# Tuning a nanobody against an excinuclease ABC subunit C domain protein

The target is a cyanobacterial excinuclease ABC subunit C domain protein, possibly just one domain of it, and the binder is a nanobody.

Target sequence: MASYPSFSVDQILSNPNAVNPWLLEAKPFTQKRELPSVAAIYFVLRADEILYSGSSINLRKRWNGSGHRISQLIVDRPLENEIQLTWLRCQGNQRLYLQNMEMALIRGLDPLLNKTFKRTKNK

Starting nanobody: QVQLQESGGGLVQAGGSLRLSCAASGNIDSIYVMGWYRQAPGKEREFVAAIERDGRTQYADSVKGRFTISRDNAKNTVYLQMNSLKPEDTAVYYCASPPYGYWGQGTQVTVSS

Here is the predicted structure of the unmutated complex.
């Protein structure tokens, strides 16, 4: 239905700051059950802040399962009504590079909480 | 709630210019990004341009160098200056406040040969 910015693997790896998380596909955290079942790099946004970036082979399962530390932090603070989830779909060969793209985006965009929550995305 | 109202659309010859306006009202303090999207008949809505509260801008490749987005914070209004218009720019243009999903009603831009 809607067209969103798309990026090649090379574009993300060489210039992650070209990605604007606010312009991507989005759902409020309170609607996380409606997230698509896709491989994606995702962003946790609060107003003008990027709180966290991660990746998943299945975005819906990631945000609706147990053991997801950033999801738990959002509930515990609580921040549920302030959080937008946005994501870049990764299709075809992009799925092979999820970790590389995630790491580039974390380095370039410097989300506030990633130093606190790193390493949960190892294969 | 945020309300967005577009204006400035119309009919123009190829090579001409138009300036679109988007006035925002309501609870606008929560909005960081405002932007323009367009939808031609039979096509998906596509990104055109965006401006962040701090003035940083982004453009679709198809409009770079021809379109300029700007912001007047005193009027809570965002503008899209469209120069060197082509028939391919014909579409309904929508103002939006991503990612919150507030959209204007759209304004028609028609570029004749």
């Amino acid at each position: 239905m809607a067209s969103y910015p798309s990026f090649s693997v090379d574009q993300i790896l060489s210039n992650p700051n070209a990605v604007n998380p606010w312009l991507l596909e989005a759902k409020p955290f309170t609607q996380k059950r409606e997230l698509p079942s896709v491989a994606a790099i995702y962003f946790v946004l609060r107003a003008d802040e990027i709180l966290y970036s991660g990746s998943s082979i299945n975005l819906r399962k990631r945000w609706n399962g147990s053991g997801h530390r950033i999801s738990q932090l959002i509930v515990d603070r609580p921040l549920e009504n302030e959080i937008q989830l946005t994501w870049l779909r990764c299709q075809g060969n992009q799925r092979l590079y999820l970790q590389n793209m995630e790491m580039a985006l974390i380095r370039g965009l410097d989300p506030l909480l990633n130093k606190t929550f790193k390493r949960t995305k190892n294969k | 709630q945020v309300q967005l109202q577009e204006s400035g659309g119309g009919l123009v010859q190829a090579g001409g210019s138009l300036r679109l306006s988007c006035a925002a009202s309501g609870n606008i303090d929560s909005i960081y990004v405002m932007g323009w999207y367009r939808q031609a008949p039979g096509k998906e809505r596509e990104f055109v341009a965006a401006i962040e509260r701090d003035g940083r801008t982004q453009y679709a490749d198809s409009v770079k160098g021809r379109f300029t987005i700007s912001r007047d914070n005193a009027k809570n209004t965002v503008y899209l200056q469209m120069n060197s218009l082509k028939p391919e720019d014909t579409a309904v243009y929508y103002c939006a406040s991503p990612p919150y999903g507030y959209w204007g009603q759209g304004t028609q831009v028609t570029v004749s040969s």

Residues are numbered sequentially along each chain, not by an antibody scheme. No experiments back what follows: structures and binding outcomes alike are computed.

The site combines the target's N-terminal loop, a helical stretch containing Trp22 and Leu23, strand residues including Gln84 and Thr86, and a loop carrying Ala47 and Asp48.

In the starting model, the binder's CDR1 residues Tyr32 and Val33 lie against target Trp22, and Tyr32 also reaches target Asp48. From CDR2, Glu52 and Gln58 hydrogen-bond to target Asn20. Binder Phe47, Ala50 and Pro98 gather around target Leu23, CDR3's Pro99 and Tyr100 meet target Gln84, and the framework touches the target's N-terminus.

Each step makes substitutions in the best design so far, called the parent, and is judged against it.

## Step 1: Pro99Gly/Tyr100Phe

Pro99Gly/Tyr100Phe against this target: predicted to be favorable. Pro99 rests on target Trp22, Gln84 and Thr86, whereas Gly99 makes a backbone-to-backbone hydrogen bond with Trp22. Glycine has the amide hydrogen that proline lacks, and far more freedom to bend. Residue 100, now without its hydroxyl, moves from target Gln84 to Trp22, Ala47 and Asp48.

Elsewhere, binder Tyr37 gains a hydrogen bond to the backbone of target Leu23, while Tyr32 leaves target Trp22 and Gln58 loses its bond to target Asn20. The substitutions share the credit, and this design becomes the parent.

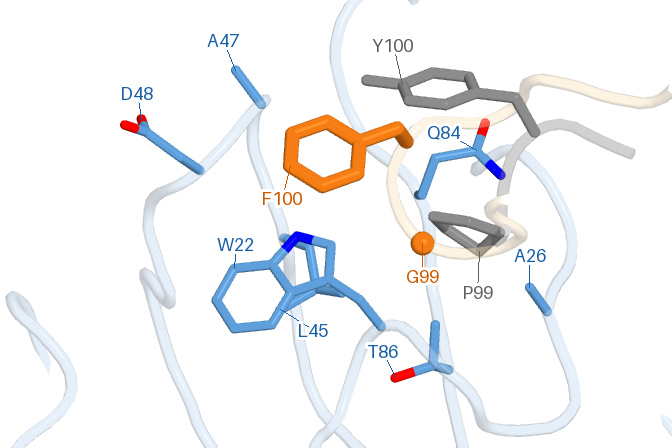
Pro99Gly/Tyr100Phe near target Trp22, Ala47, Asp48 and Gln84, with old side chains gray, new ones orange and target residues blue. The close-ups each come from a single predicted structure, whose polar contacts are dashed; some don't hold up in repeat predictions, and the text doesn't count them.

## Step 2: Ser97Gly/Phe100Met

Predicted affinity following Ser97Gly/Phe100Met turns out much lower. Ser97 only grazes target Trp22, but Phe100 sits against Trp22, Ala47 and Asp48. The variant has no reliable placement on the target. Trading a flat ring for a flexible chain may weaken that patch, though Gly97 could also loosen CDR3.

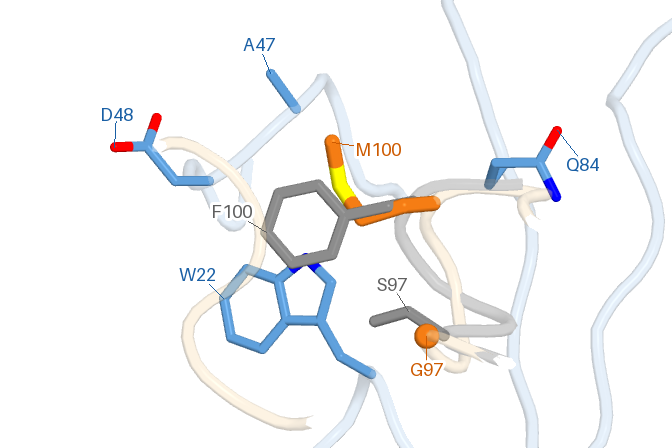
Ser97Gly/Phe100Met overlaid on the parent's pose, near target Trp22, Ala47 and Asp48.

## Step 3: Ser97Val

Carrying Ser97Val, the binder is predicted to bind far less well than the parent. Its position on the target becomes uncertain, which serine's faint contact with target Trp22 does not explain. Perhaps serine's small polar side chain helps shape the base of CDR3.

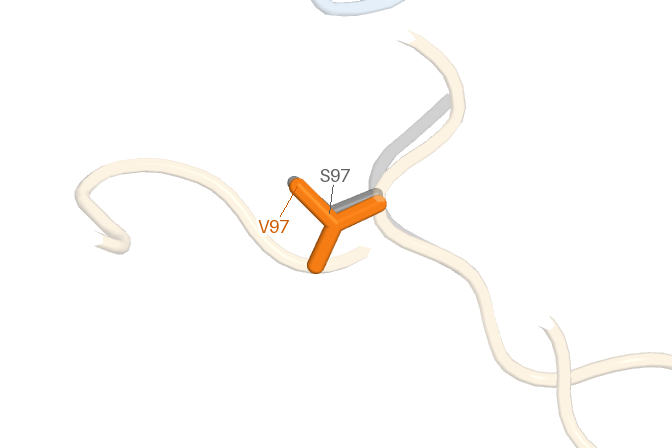
Ser97Val overlaid on the parent's pose, with no target residue near enough to draw.

## Step 4: Tyr32Gly/Ala50Ser

The binding outlook for Tyr32Gly/Ala50Ser is likely positive in the model. Tyr32 has no stable contact with the target in this parent, and neither does Gly32. Ser50 lies against target Leu23 just as alanine does. The contacts therefore don't explain the gain, which could come from shedding an idle ring, adding a small hydroxyl, or both. Both substitutions carry forward.

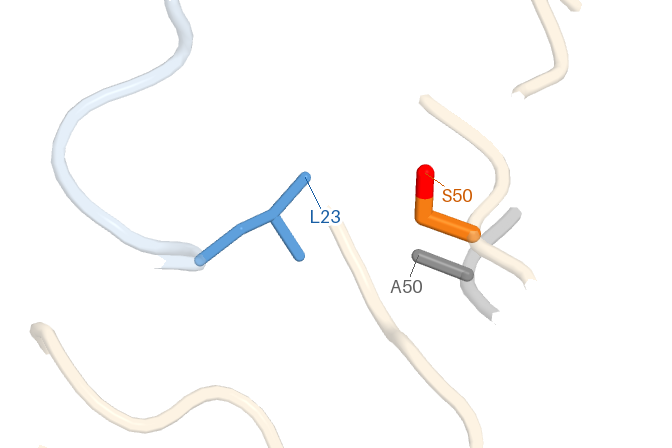
Ala50Ser beside target Leu23.

## Step 5: Ser30Arg/Val33Glu

I'd call Ser30Arg/Val33Glu a big loser for predicted binding. In the parent, Ser30 brushes target Asp48 and Val33 nestles against target Asn20 and Leu23. No convincing complex emerges for the variant. A carboxylate beside a leucine is plausibly costly, since it must shed water without a charged partner, but Arg30 may contribute too.

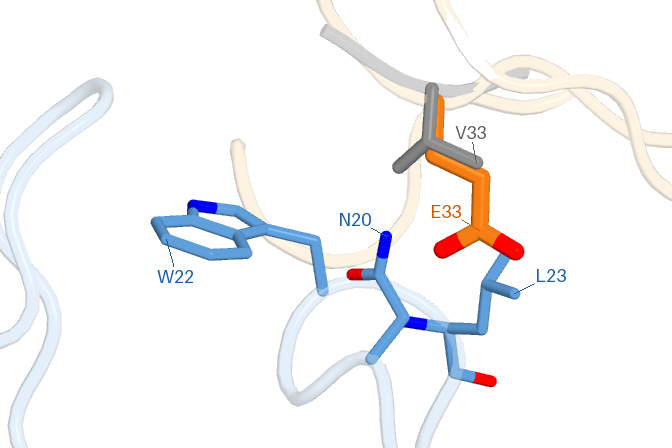
Val33Glu overlaid on the parent's pose, near target Asn20, Trp22 and Leu23.

## Step 6: Ser50Trp/Arg56His

Here's my read on Ser50Trp/Arg56His: probably a large loss in computed affinity. Ser50 touches target Leu23, while Arg56 has no lasting contact. The variant's binding mode is unresolved. Crowding by tryptophan is my first suspect, since alanine and serine both fit here, though His56 is not tested alone.

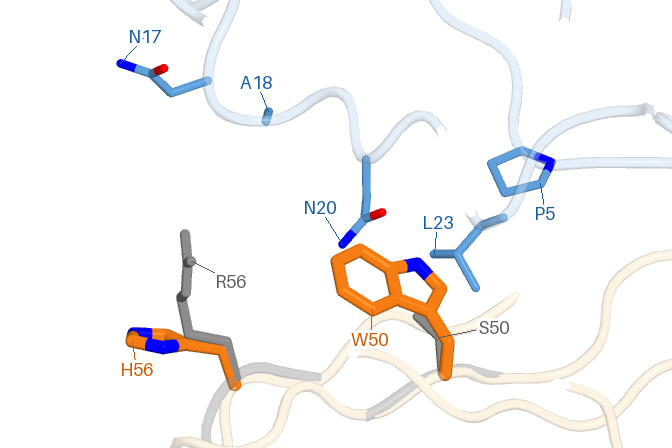
Ser50Trp/Arg56His overlaid on the parent's pose, near target Asn17, Asn20 and Leu23.

## Step 7: Gly32His

Gly32His against this target: favorable, by prediction. Where glycine makes no consistent contact, histidine reaches both target Trp22 and Asp48. Its compact, polar ring seems well suited to a spot between an aromatic side chain and an acidic one. This substitution comes alone, so the gain is its own, and His32 joins the parent.

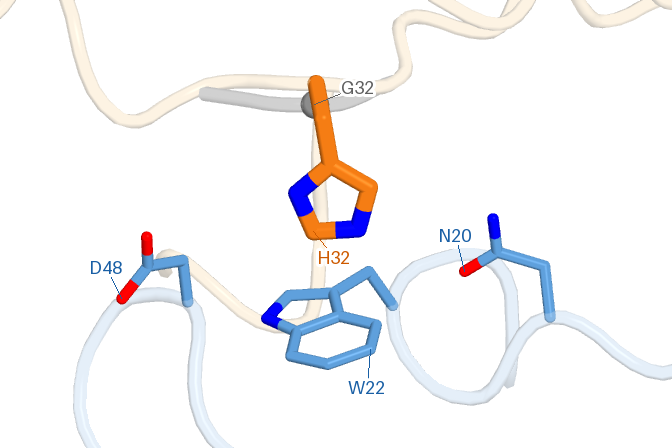
Gly32His with target Asn20, Trp22 and Asp48.

## Step 8: Ser30His/Gln58Asn

Predicted affinity following Ser30His/Gln58Asn is essentially unchanged. Ser30 now rests against target Asp48, which His30 only skims. Gln58 hydrogen-bonds to the backbone of target Ala18, and the shorter asparagine loses that link. These contacts at the rim may matter little, unless the two changes offset each other. The parent stays.

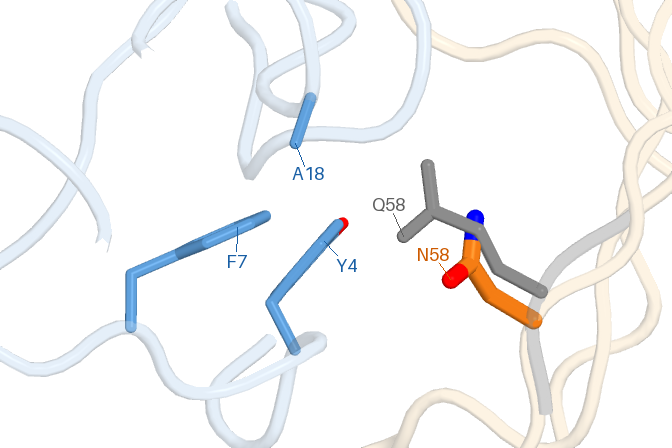
Gln58Asn near target Tyr4, Phe7 and Ala18.

## Step 9: Gly35Thr/Arg56Ser

With Gly35Thr/Arg56Ser, the binder is expected to be severely impaired in binding relative to the parent. Gly35 lies at the fringe of target Leu23, and Arg56 at the fringe of target Asn17. The variant cannot be placed with confidence. Threonine may fill space that Leu23 needs, although a role for Arg56 cannot be excluded.

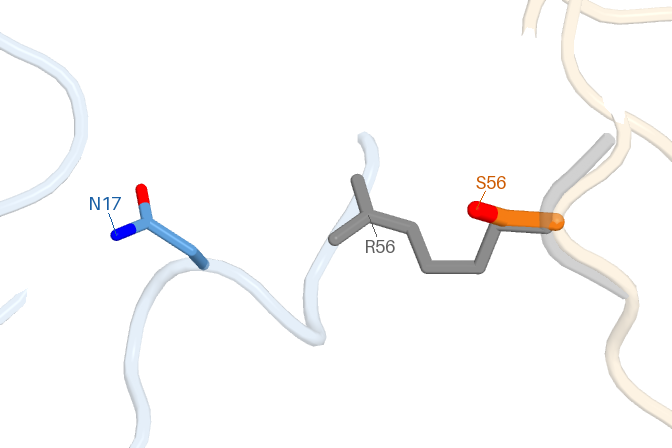
Arg56Ser overlaid on the parent's pose, near target Asn17.

## Step 10: Gly99Ala

The predicted binding outlook for Gly99Ala is strongly negative. Alanine keeps the backbone hydrogen bond to target Trp22 and even adds contact with that residue. However, binder Pro98 loses its backbone hydrogen bond to target Gln84, and both Ser30 and Phe100 come away from target Asp48.

New contacts, including binder Pro98 with target Tyr4 and Phe100 with target Gln84, do not compensate. A single methyl group seems enough to change how CDR3 sits, suggesting that the loop needs glycine's small size or backbone freedom.

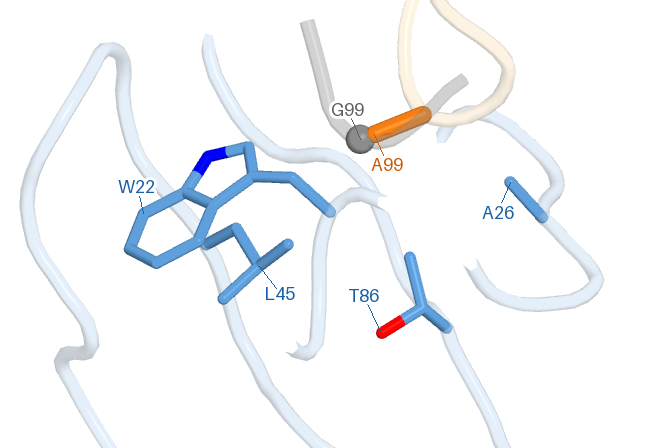
Gly99Ala with target Trp22, Ala26, Leu45 and Thr86.

## Step 11: Ser30Val/Val33Leu

I'd call Ser30Val/Val33Leu a heavy loser for modelled binding. Residue 30 moves from target Asp48 to Glu82. Leu33 keeps valine's contacts with target Trp22 and Leu23 but loses Asn20.

The whole binder shifts. Its Phe100 picks up target Glu82 and Ile83, but Tyr37 loses its hydrogen bond to target Leu23, and Phe47 loses its backbone bond to target Ser3. The longer leucine may push the partners out of register, though Val30 could share the blame.

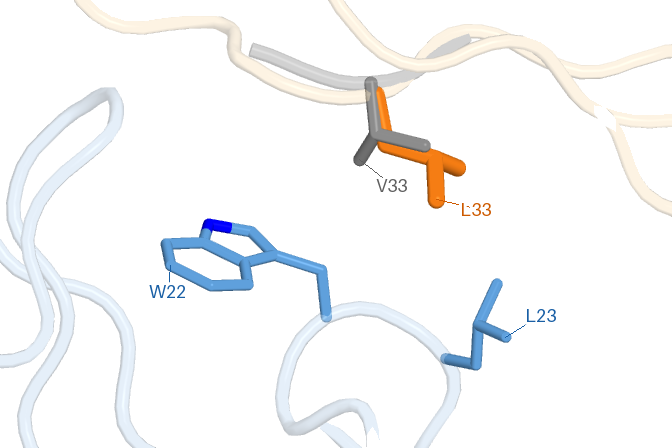
Val33Leu near target Trp22 and Leu23, with the parent overlaid on the new pose.

## Step 12: Ser30Phe/Glu52Ile

My read on Ser30Phe/Glu52Ile is a probable steep drop in predicted affinity. Ser30 contacts target Asp48 and Glu52 hydrogen-bonds to target Asn20, so both substitutions put hydrophobic groups next to polar partners. The variant has no dependable pose, but isoleucine's side chain could not keep the hydrogen bond in any orientation.

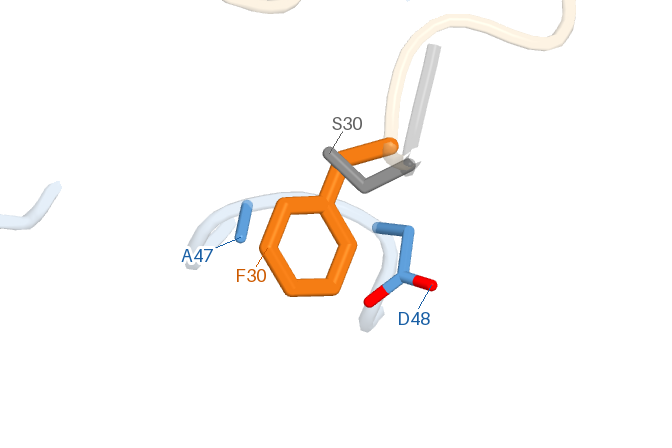
Ser30Phe overlaid on the parent's pose, near target Ala47 and Asp48.

## Step 13: Ser30Arg/Glu52Phe

Ser30Arg/Glu52Phe against this target: predicted to be very unfavorable. Arginine could in principle pair with target Asp48, Ser30's neighbor, but no trustworthy complex appears. As in step 12, the glutamate that bonds to target Asn20 is gone. That suggests Glu52 matters, although position 30 changes both times.

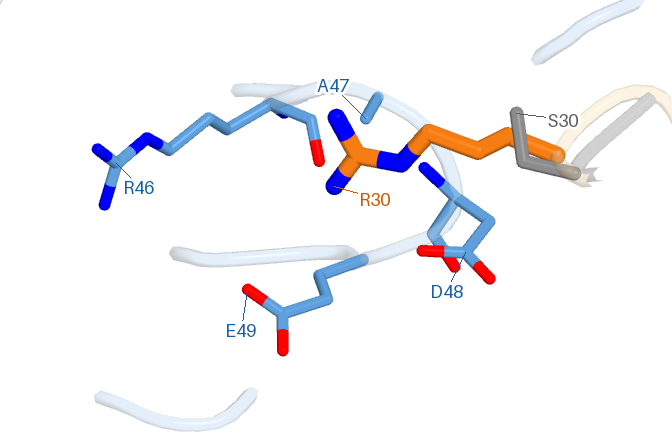
Ser30Arg overlaid on the parent's pose, near target Arg46, Ala47, Asp48 and Glu49.

## Step 14: Pro98Ile

Computed affinity following Pro98Ile comes out far lower. Pro98 presses against target Leu23 while its backbone hydrogen-bonds to target Gln84. With isoleucine, the model settles on no clear arrangement. Being hydrophobic is apparently not enough, and proline's ring probably holds CDR3 in a shape that serves both contacts.

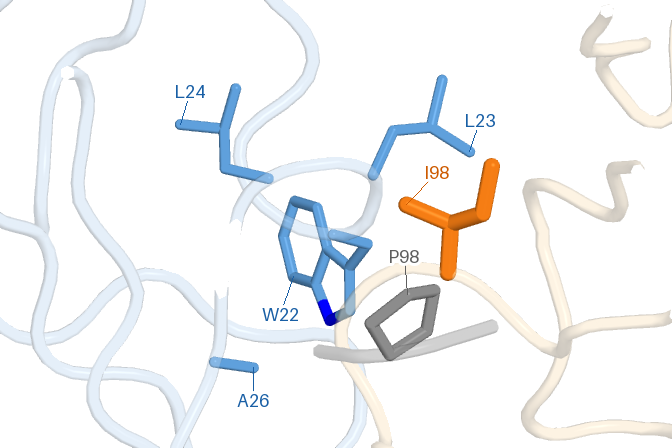
Pro98Ile overlaid on the parent's pose, near target Trp22, Leu23, Leu24 and Ala26.

## Step 15: His32Tyr

Carrying His32Tyr, the binder is predicted to fall well behind the parent in binding. The restored tyrosine touches target Asp48 but misses Trp22, and binder Ser30 loses its own contact with Asp48. The larger ring seems unable to fit between the two target residues as histidine does.

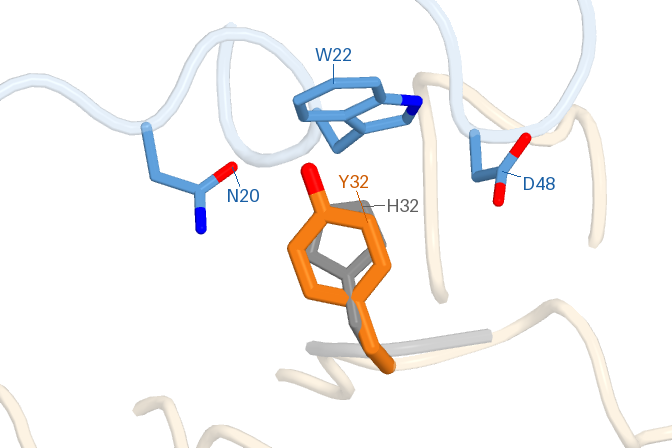
His32Tyr with target Asn20, Trp22 and Asp48.

## Step 16: Ser50Phe/Gly101Gln

The modelled binding outlook for Ser50Phe/Gly101Gln is sharply negative. Ser50 meets target Leu23, and Gly101 makes glancing contact with target Gln84. Where the variant sits is unclear. As in step 6, a large ring at position 50 may crowd Leu23, though Gln101 could also disturb CDR3.

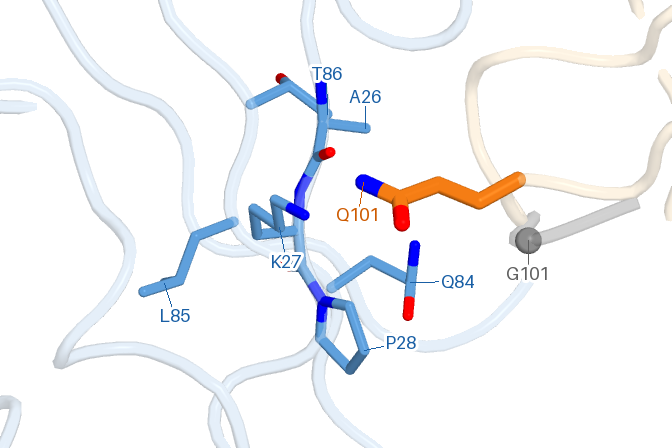
Gly101Gln overlaid on the parent's pose, near target Ala26, Gln84 and Thr86.

## Step 17: His32Tyr/Phe100Tyr

I'd call His32Tyr/Phe100Tyr a loser by a wide margin for predicted binding. This time Tyr32 keeps target Trp22 but loses Asp48, and binder Ser30 again lets go of Asp48. Tyr100 retains phenylalanine's contacts with target Trp22, Ala47 and Asp48.

Binder Arg53 gains a salt bridge to target Asp48 and Glu44 a hydrogen bond to target Ser3, yet these do not rescue the design. Since His32Tyr alone causes a large drop, this step says little about Tyr100.

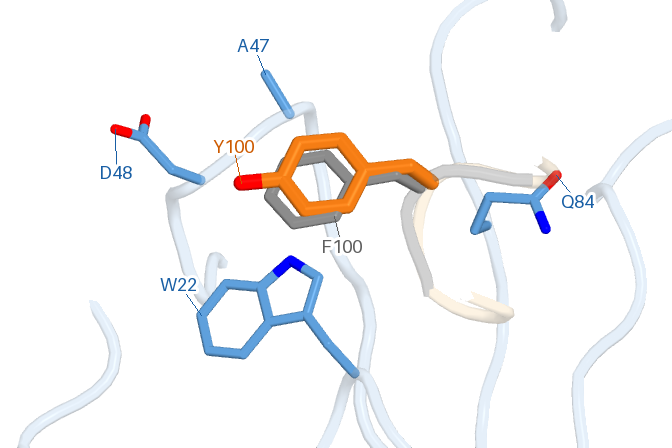
Phe100Tyr with target Trp22, Ala47, Asp48 and Gln84.

## What this target wants from a binder

The best design is the one from step 7, carrying Tyr32His/Ala50Ser/Pro99Gly/Tyr100Phe. It is predicted to bind far better than the starting nanobody, with a confidently modelled interface.

Final nanobody: QVQLQESGGGLVQAGGSLRLSCAASGNIDSIHVMGWYRQAPGKEREFVASIERDGRTQYADSVKGRFTISRDNAKNTVYLQMNSLKPEDTAVYYCASPGFGYWGQGTQVTVSS

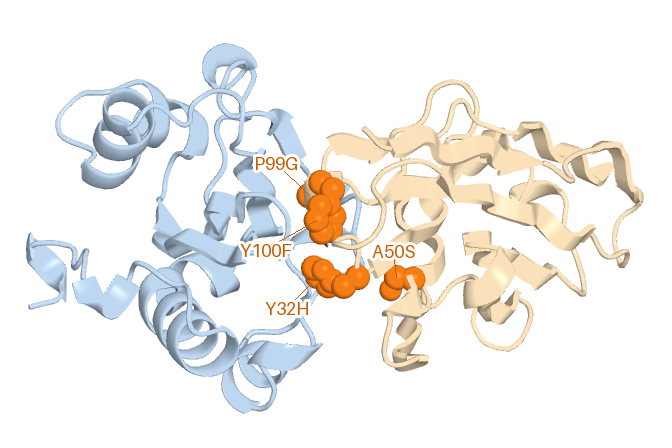
The final complex, with the target pale blue, the binder pale orange and side chains that differ from the start as orange spheres.

The predictions favor a close fit around target Trp22 and Leu23. In CDR3, that means a rigid Pro98 against Leu23, Gly99 bonding to the Trp22 backbone, and a ring at position 100 covering target Trp22, Ala47 and Asp48. In CDR1, they favor histidine at 32, spanning target Trp22 and Asp48. Single substitutions back His32, Pro98 and Gly99, as well as the small, polar Ser97.

Paired substitutions give weaker evidence for a compact hydrophobic residue at binder position 33, small residues at 35 and 50, and a hydrogen-bonding Glu52 facing target Asn20. The framework contributes too, with Tyr37 bonding to the backbone of target Leu23 and Phe47 to that of target Ser3. Binder positions 30 and 58 tolerate at least one pair of polar replacements.

The predictions argue against even a methyl group at 99, tyrosine at 32, valine at 97 and isoleucine at 98. More tentatively, they disfavor charge or extra length at 33, large rings at 50 and hydrophobic residues at 52. New contacts that come at the expense of this central fit are best avoided.